Tuning an antibody Fv against a Metamycoplasma YigZ protein

The target is a YigZ family protein from Metamycoplasma, or possibly a single domain of it.

Target sequence: MEIIEIKKSKFLPFIFDIQDKSDVKKIYAYLKKEYPKAAHYVSAYIYRNEKNVLCGGFDNDGEPCGGRHILNILEIKKIENKAIFVVRFFGGIKLGSGGLARAFTKAAALLFKN

Starting antibody Fv: VH: DVQLQESGPGLVKPSQSLSLTCSVTGYSIANHYDWNWIRQFPGNKLEWMGYISYGGNTVYNPSLKNRVSITRDTSKNQFFLKLNSVTAEDTARYYCTRLQPPREYWGQGTLVTVSA VL: DIVMTQSQKFMSTSVGDRVSITCKASQNINSRLAWYQQKPGQSPKLLIYSADIRNTGVPDRFTGSGSGTDFTLTINNMKSEDLADYFCQQWNELPLTFGAGTKLELK

Structure prediction before any mutation:
């Protein structure tokens, strides 16, 4: 797996198929069990509900930013029925808000590298 | 809407190689995940054979003693199983799979019989 | 290799029963265990992952429990459509390994 490492923080990107927000909750539980020592599980998602309405959102999971930036990637690429999670292991060195936003964006972008 | 489908010869002679193709639709095998081969013997025992990762790296079950190779053609969105020096003990239903929850995908499986 | 042991190869049961299928790992696998259901002529279907997370579309009468080495799949209020083979599978380390399976049968 290709990851982003900045100031000893590690950012692990994941993409999952989803049908609704309950899938997002299940993925969160899965990642907490898989990576229990991670600090944050930042996510964004887009899906079409049973009425064919486009739904989406993000969760910063206690980070000041990141989720909106990941959501932007899904929106720009017109990706539906997916969730992206970026799991962060804290490296002991704080990143400013701009550095965090760039780290989460770069990590999520790795999922679409050819 | 990801689908995997196995194809290949259903009958292979002992000492020859079996070769199978997994055709994938609805997702690029070069994007994410590990793309696996699993076989199921008569009597229902399941054996993981190996995978090729989205980056092209392979990992094999050591029990197959280097008889197995897994390759891919990303332009056709296919990955392949080759098993060398087969015996009757290699008779099984062969599945290709993507195993990451919550959305696992299994092909229907293809029966390969090894017989003279 | 991590050996996954399902000590019961067959279990006789009746509709409405509570059924418990066990799986034991030869070493600690934390919660990295899946349960699969397989009906005749079908590929295995994922029921439970991470020991206790029910996959989408799986009825809530199926529950998974356990961690470490001892795991249980429980079916409350067994239905005729639940007659199948059930396999546990670990992903704590490669090679991925499966239990030998437990077949549910009617009494």

The site runs from a strand carrying I15, F16 and D17, through a loop at I18 to D20, and along a helix that presents D23, K26, I27, A29, Y30, K33 and E34. K82, L111 and F112 lie nearby. At the start, VH covers the strand and loop, VL lies along the helix, and CDR-H3 reaches between them.

Binder residues are always marked VH or VL and numbered sequentially along each chain, while unmarked residues belong to the target. Each mutant is compared with the parent, meaning the best design so far. All structures and effects here come from a prediction model, and real binding may differ.

Where the swap VH R98E is made, predicted affinity is preserved. The CDR-H3 arginine forms a salt bridge with D17, whereas glutamate makes no lasting contact with the target. Other contacts shift, with VH Y33 moving its hydrogen bond from the backbone of I15 to that of D17 and VH Q100 taking up the I15 backbone. These changes may offset the lost bridge. The starting design remains the parent.

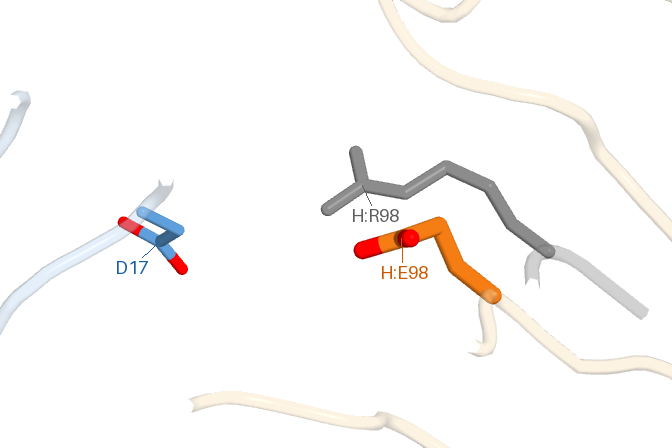
VH R98E beside D17, with the old side chain in gray, the new one in orange and the target in blue. Only one of the repeated predictions is pictured each time, with dashes for its possible hydrogen bonds; only those that persist from model to model count as bonds in the text.

VH Y27Q appears to improve binding in the model. This CDR-H1 tyrosine only grazes I15 and K82, while glutamine hydrogen bonds to D17, as VH Y33 now does too. A flexible amide is a natural donor for a carboxylate, and the added bonding around D17 probably explains the gain. This mutant becomes the parent.

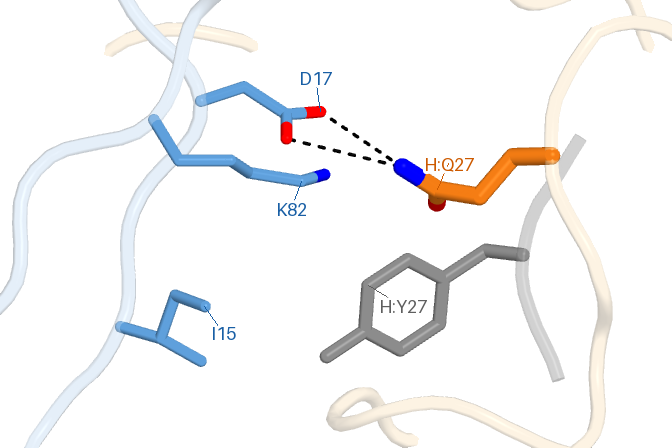
VH Y27Q with target residues I15, D17 and K82.

As a result of VH R103S, computed affinity holds. The CDR-H3 arginine lies against D17 and Q19, hydrogen bonds to Q19 and forms a salt bridge with D23. Serine keeps only the D17 packing and adds a hydrogen bond to that residue's backbone. Meanwhile VH P102 regains a contact with F16 and VH Y105 bonds to D17, which may make up the difference. The parent is unchanged.

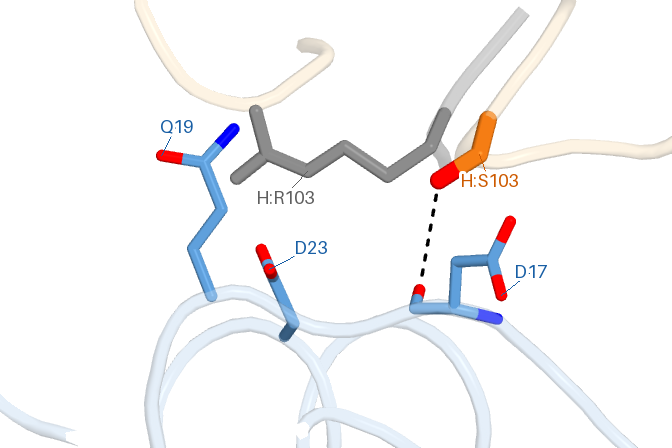
VH R103S with target residues D17, Q19 and D23.

Where VL S31R is made, predicted affinity falls sharply. The CDR-L1 serine just brushes K33, and with arginine the model cannot place the antibody with confidence, so there are no new contacts to read. Repulsion from the lysine is a plausible cause, though only a guess. The serine stays.

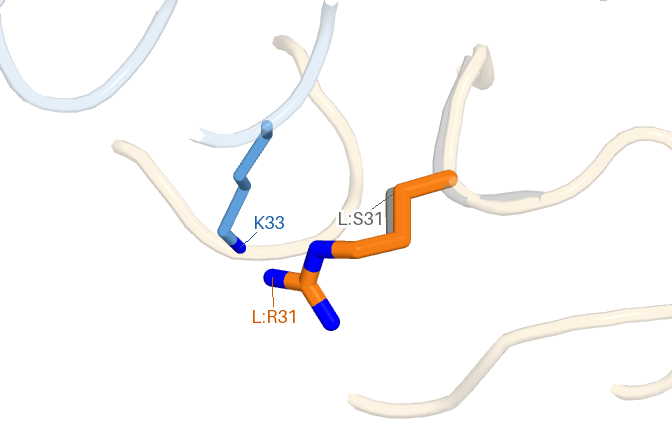
VL S31R near K33, with the mutant laid onto the parent's pose.

VL Y49W is predicted to improve binding to the target. This framework tyrosine rests on Y30, and the larger tryptophan spreads across K26, I27 and Y30. Its broad ring seems well suited to the nonpolar patch they form on the helix. VH P102 again meets F16, and VH Y33 and VH R98 settle against D17, although VH P101 leaves Y30 and VH R103 gives up its salt bridge with D23. The swap joins VH Y27Q in the parent.

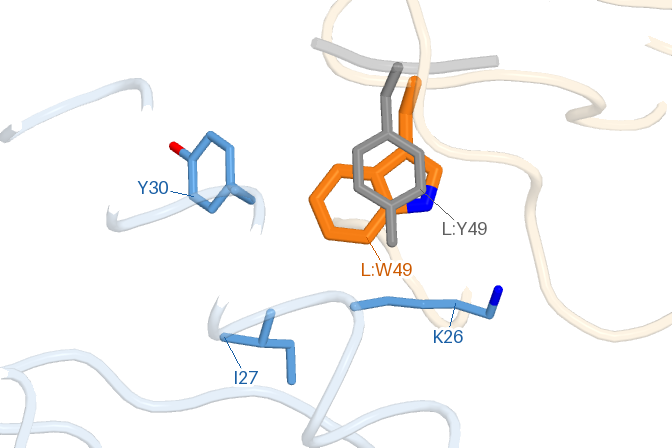
VL Y49W with target residues K26, I27 and Y30.

As a result of VL N55R, modelled affinity drops steeply. The CDR-L2 asparagine sits at the edge of K26, and arginine finds no stable partner. Elsewhere, VH R98 stops packing against D17. These small changes do not account for so large a loss, though a positive charge near K26 may be unwelcome. The swap is dropped.

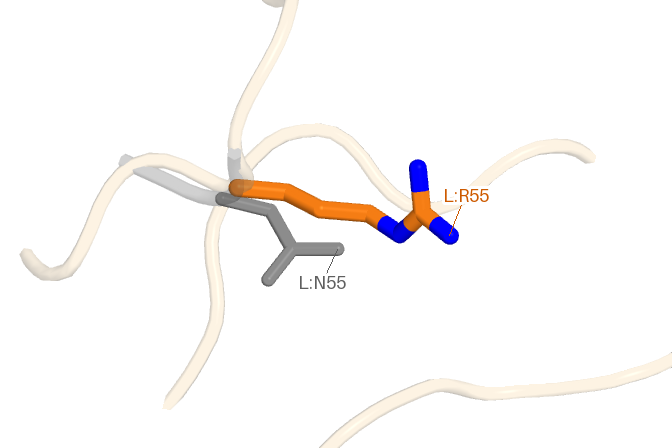
VL N55R, with the parent laid onto the mutant's pose and no target residue close enough to draw.

Where VH P102F is made, expected affinity slips. The proline nestles among F16, D23 and I27, where strand and helix meet. Phenylalanine lies instead against K26, I27 and Y30, the patch that VL W49 already covers, and the tryptophan loses K26. VH R98 also stops packing on D17, and VH R103 on I18. The ring seems too large for the proline's niche, and the parent stands.

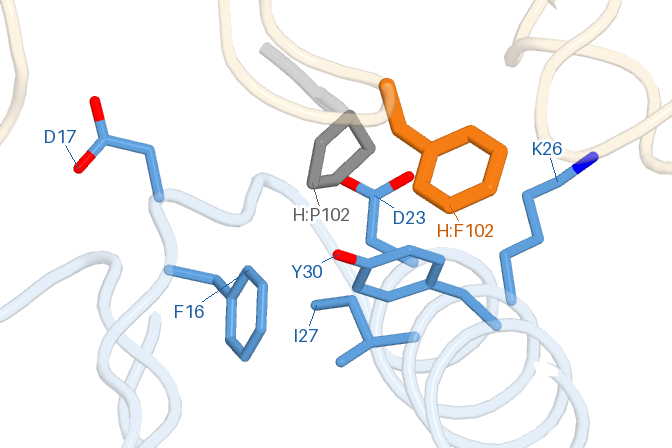
VH P102F with target residues F16, D23, K26, I27 and Y30.

VH R103N appears to impair binding in the model. In the current parent, the arginine stretches along D17, I18 and Q19 and hydrogen bonds to Q19. Asparagine bonds to Q19, D23 and the backbone of D17, but packs only against Q19. The extra hydrogen bonds apparently cannot replace a long side chain lying along the loop, so the arginine is kept.

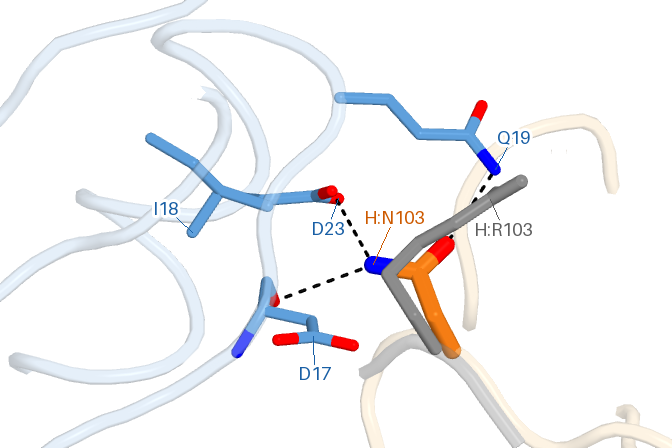
VH R103N with target residues D17, I18, Q19 and D23.

As a result of VH R103S, now made in the parent carrying VL W49, predicted affinity decreases. Serine again packs on D17 and bonds to its backbone, but I18 and Q19 are out of reach, and VH R98 loses its packing on D17. The same swap was neutral earlier, when the arginine did not pack against I18 and other contacts appeared alongside the serine. Its cost evidently depends on the rest of the interface. The parent stays as it is.

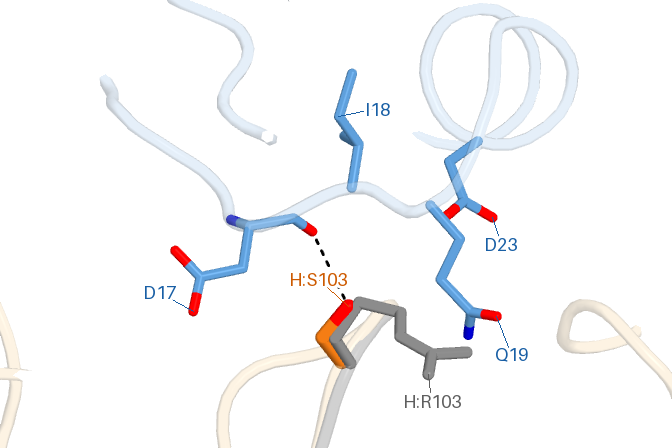
VH R103S with target residues D17, I18, Q19 and D23.

Where VH D34E is made, computed affinity climbs. Neither aspartate nor glutamate at this CDR-H1 position makes a persistent contact with the target, so the contacts do not explain the gain. An indirect effect on the neighboring loops is possible. The swap is carried forward with VH Y27Q and VL Y49W.

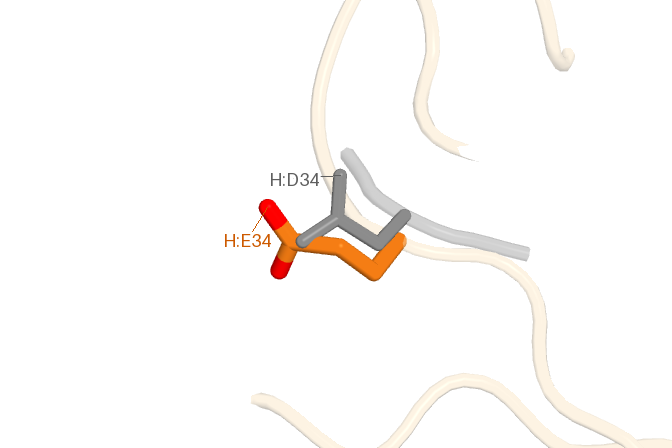
VH D34E, with no target residue close enough to draw.

VH P102L is predicted to impair binding severely. Leucine keeps D23 and I27 and reaches K26, but like phenylalanine it loses F16. VH Q100 gives up its hydrogen bond to the I15 backbone, and the packing of VH R98 on D17 and VH R103 on I18 goes too. Since both replacements are hydrophobic, what matters is probably proline's compact shape and its hold on the CDR-H3 backbone. The proline remains.

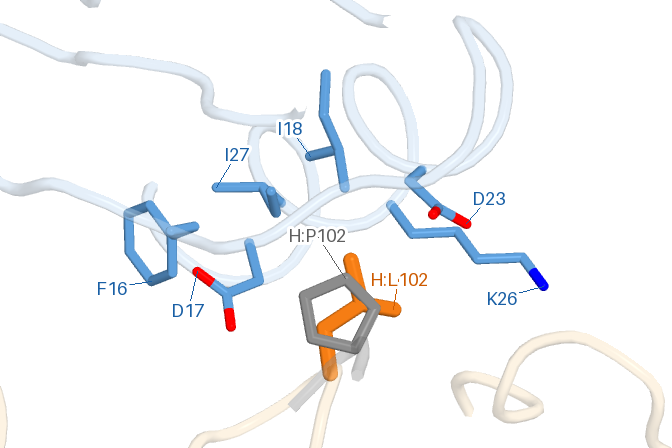
VH P102L with target residues F16, D23, K26 and I27.

As a result of VH R103S in the parent that includes VH E34, modelled affinity decreases. Once more serine meets only D17, giving up the arginine's hold on I18 and Q19, and VL I53 also comes away from K33. This supports the idea that reach along the loop matters in designs with VL W49. The swap is not kept.

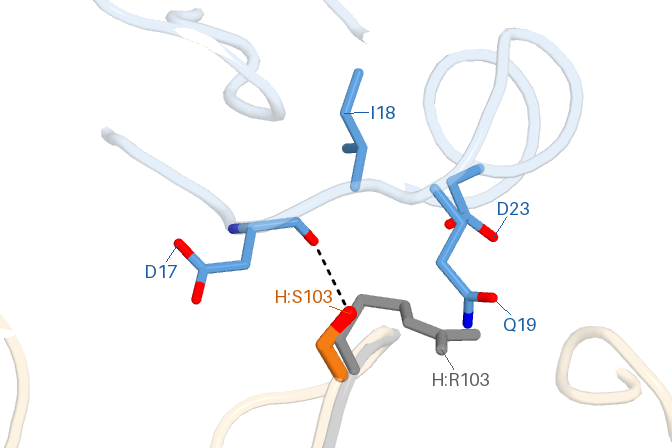
VH R103S in the VH E34 parent, with target residues D17, I18, Q19 and D23.

Where VL S31M is made, predicted affinity is about the same. Methionine packs against K33, which serine hardly reaches, but the added contact brings no clear benefit. Because a long neutral side chain is tolerated, the trouble with arginine here more likely comes from charge than from length. The parent keeps its serine.

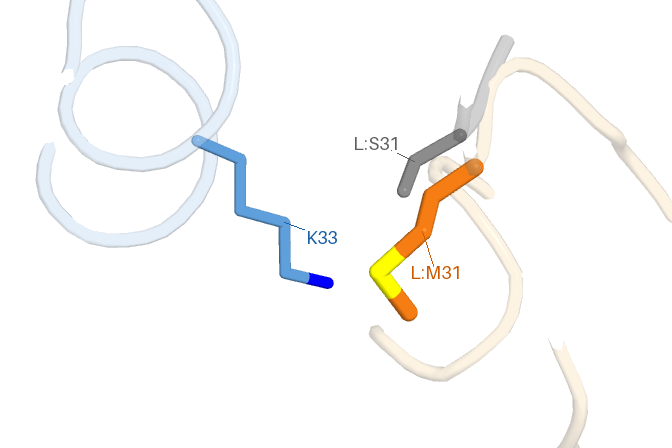
VL S31M beside target residue K33.

VH H32S appears to weaken binding greatly in the model. The CDR-H1 histidine sits against I15, L111 and F112, and serine makes no steady contact with the target. VH R98 also loses its packing on D17. The ring probably anchors this end of the interface by covering a hydrophobic cluster that serine is too small to reach. The histidine is retained.

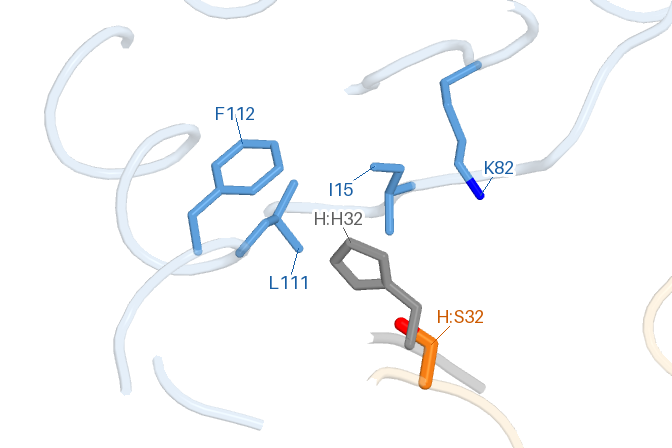
VH H32S with target residues I15, K82, L111 and F112.

As a result of VL R54K, expected affinity holds. Both residues hydrogen bond to K26 through their own backbone, so this CDR-L2 contact is unaffected by exchanging one basic side chain for another. The parent is unchanged.

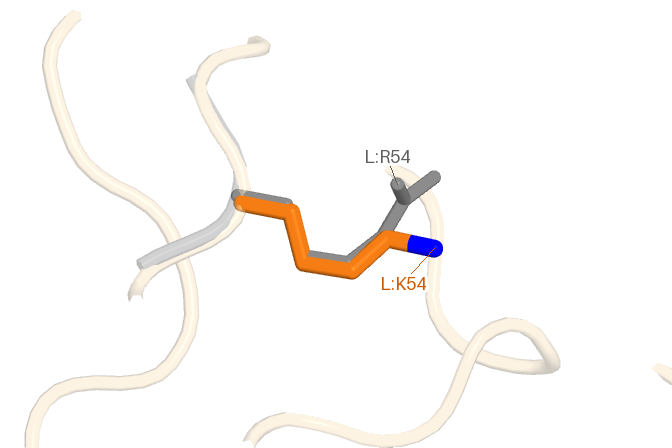
VL R54K, with no target residue close enough to draw.

The best design overall combines VH Y27Q/D34E with VL Y49W. It is predicted to bind far better than the starting Fv, and its interface is modelled with confidence.

Final sequence: VH: DVQLQESGPGLVKPSQSLSLTCSVTGQSIANHYEWNWIRQFPGNKLEWMGYISYGGNTVYNPSLKNRVSITRDTSKNQFFLKLNSVTAEDTARYYCTRLQPPREYWGQGTLVTVSA VL: DIVMTQSQKFMSTSVGDRVSITCKASQNINSRLAWYQQKPGQSPKLLIWSADIRNTGVPDRFTGSGSGTDFTLTINNMKSEDLADYFCQQWNELPLTFGAGTKLELK

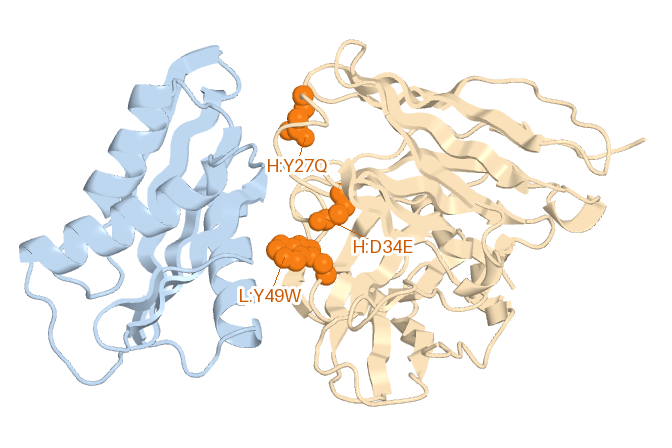
The final complex, with the target in pale blue, the binder in pale orange and the side chains that differ from the start as orange spheres.

For this target, the predictions favor a binder that covers the nonpolar patches with side chains of the right shape. That means a ring at VH 32 against I15, L111 and F112, a compact proline at VH 102 among F16, D23 and I27, and a broad tryptophan at VL 49 across K26, I27 and Y30. Around these, they favor hydrogen bond donors for D17, notably VH Q27 and VH Y33, and a long arginine at VH 103 along D17, I18 and Q19. Glutamate is preferred to aspartate at VH 34, for reasons the contacts leave open. VL D52 and VL R32 pair with K33 and E34 in the final model, though neither was varied.

The predictions argue against larger hydrophobic residues at VH 102, shrinking VH 32 to serine, shortening VH 103 once VL W49 is present, and placing arginine at VL 31 or VL 55, near the target's lysines. They are indifferent to methionine at VL 31, lysine at VL 54 and, at least in the starting design, the loss of the VH R98 salt bridge.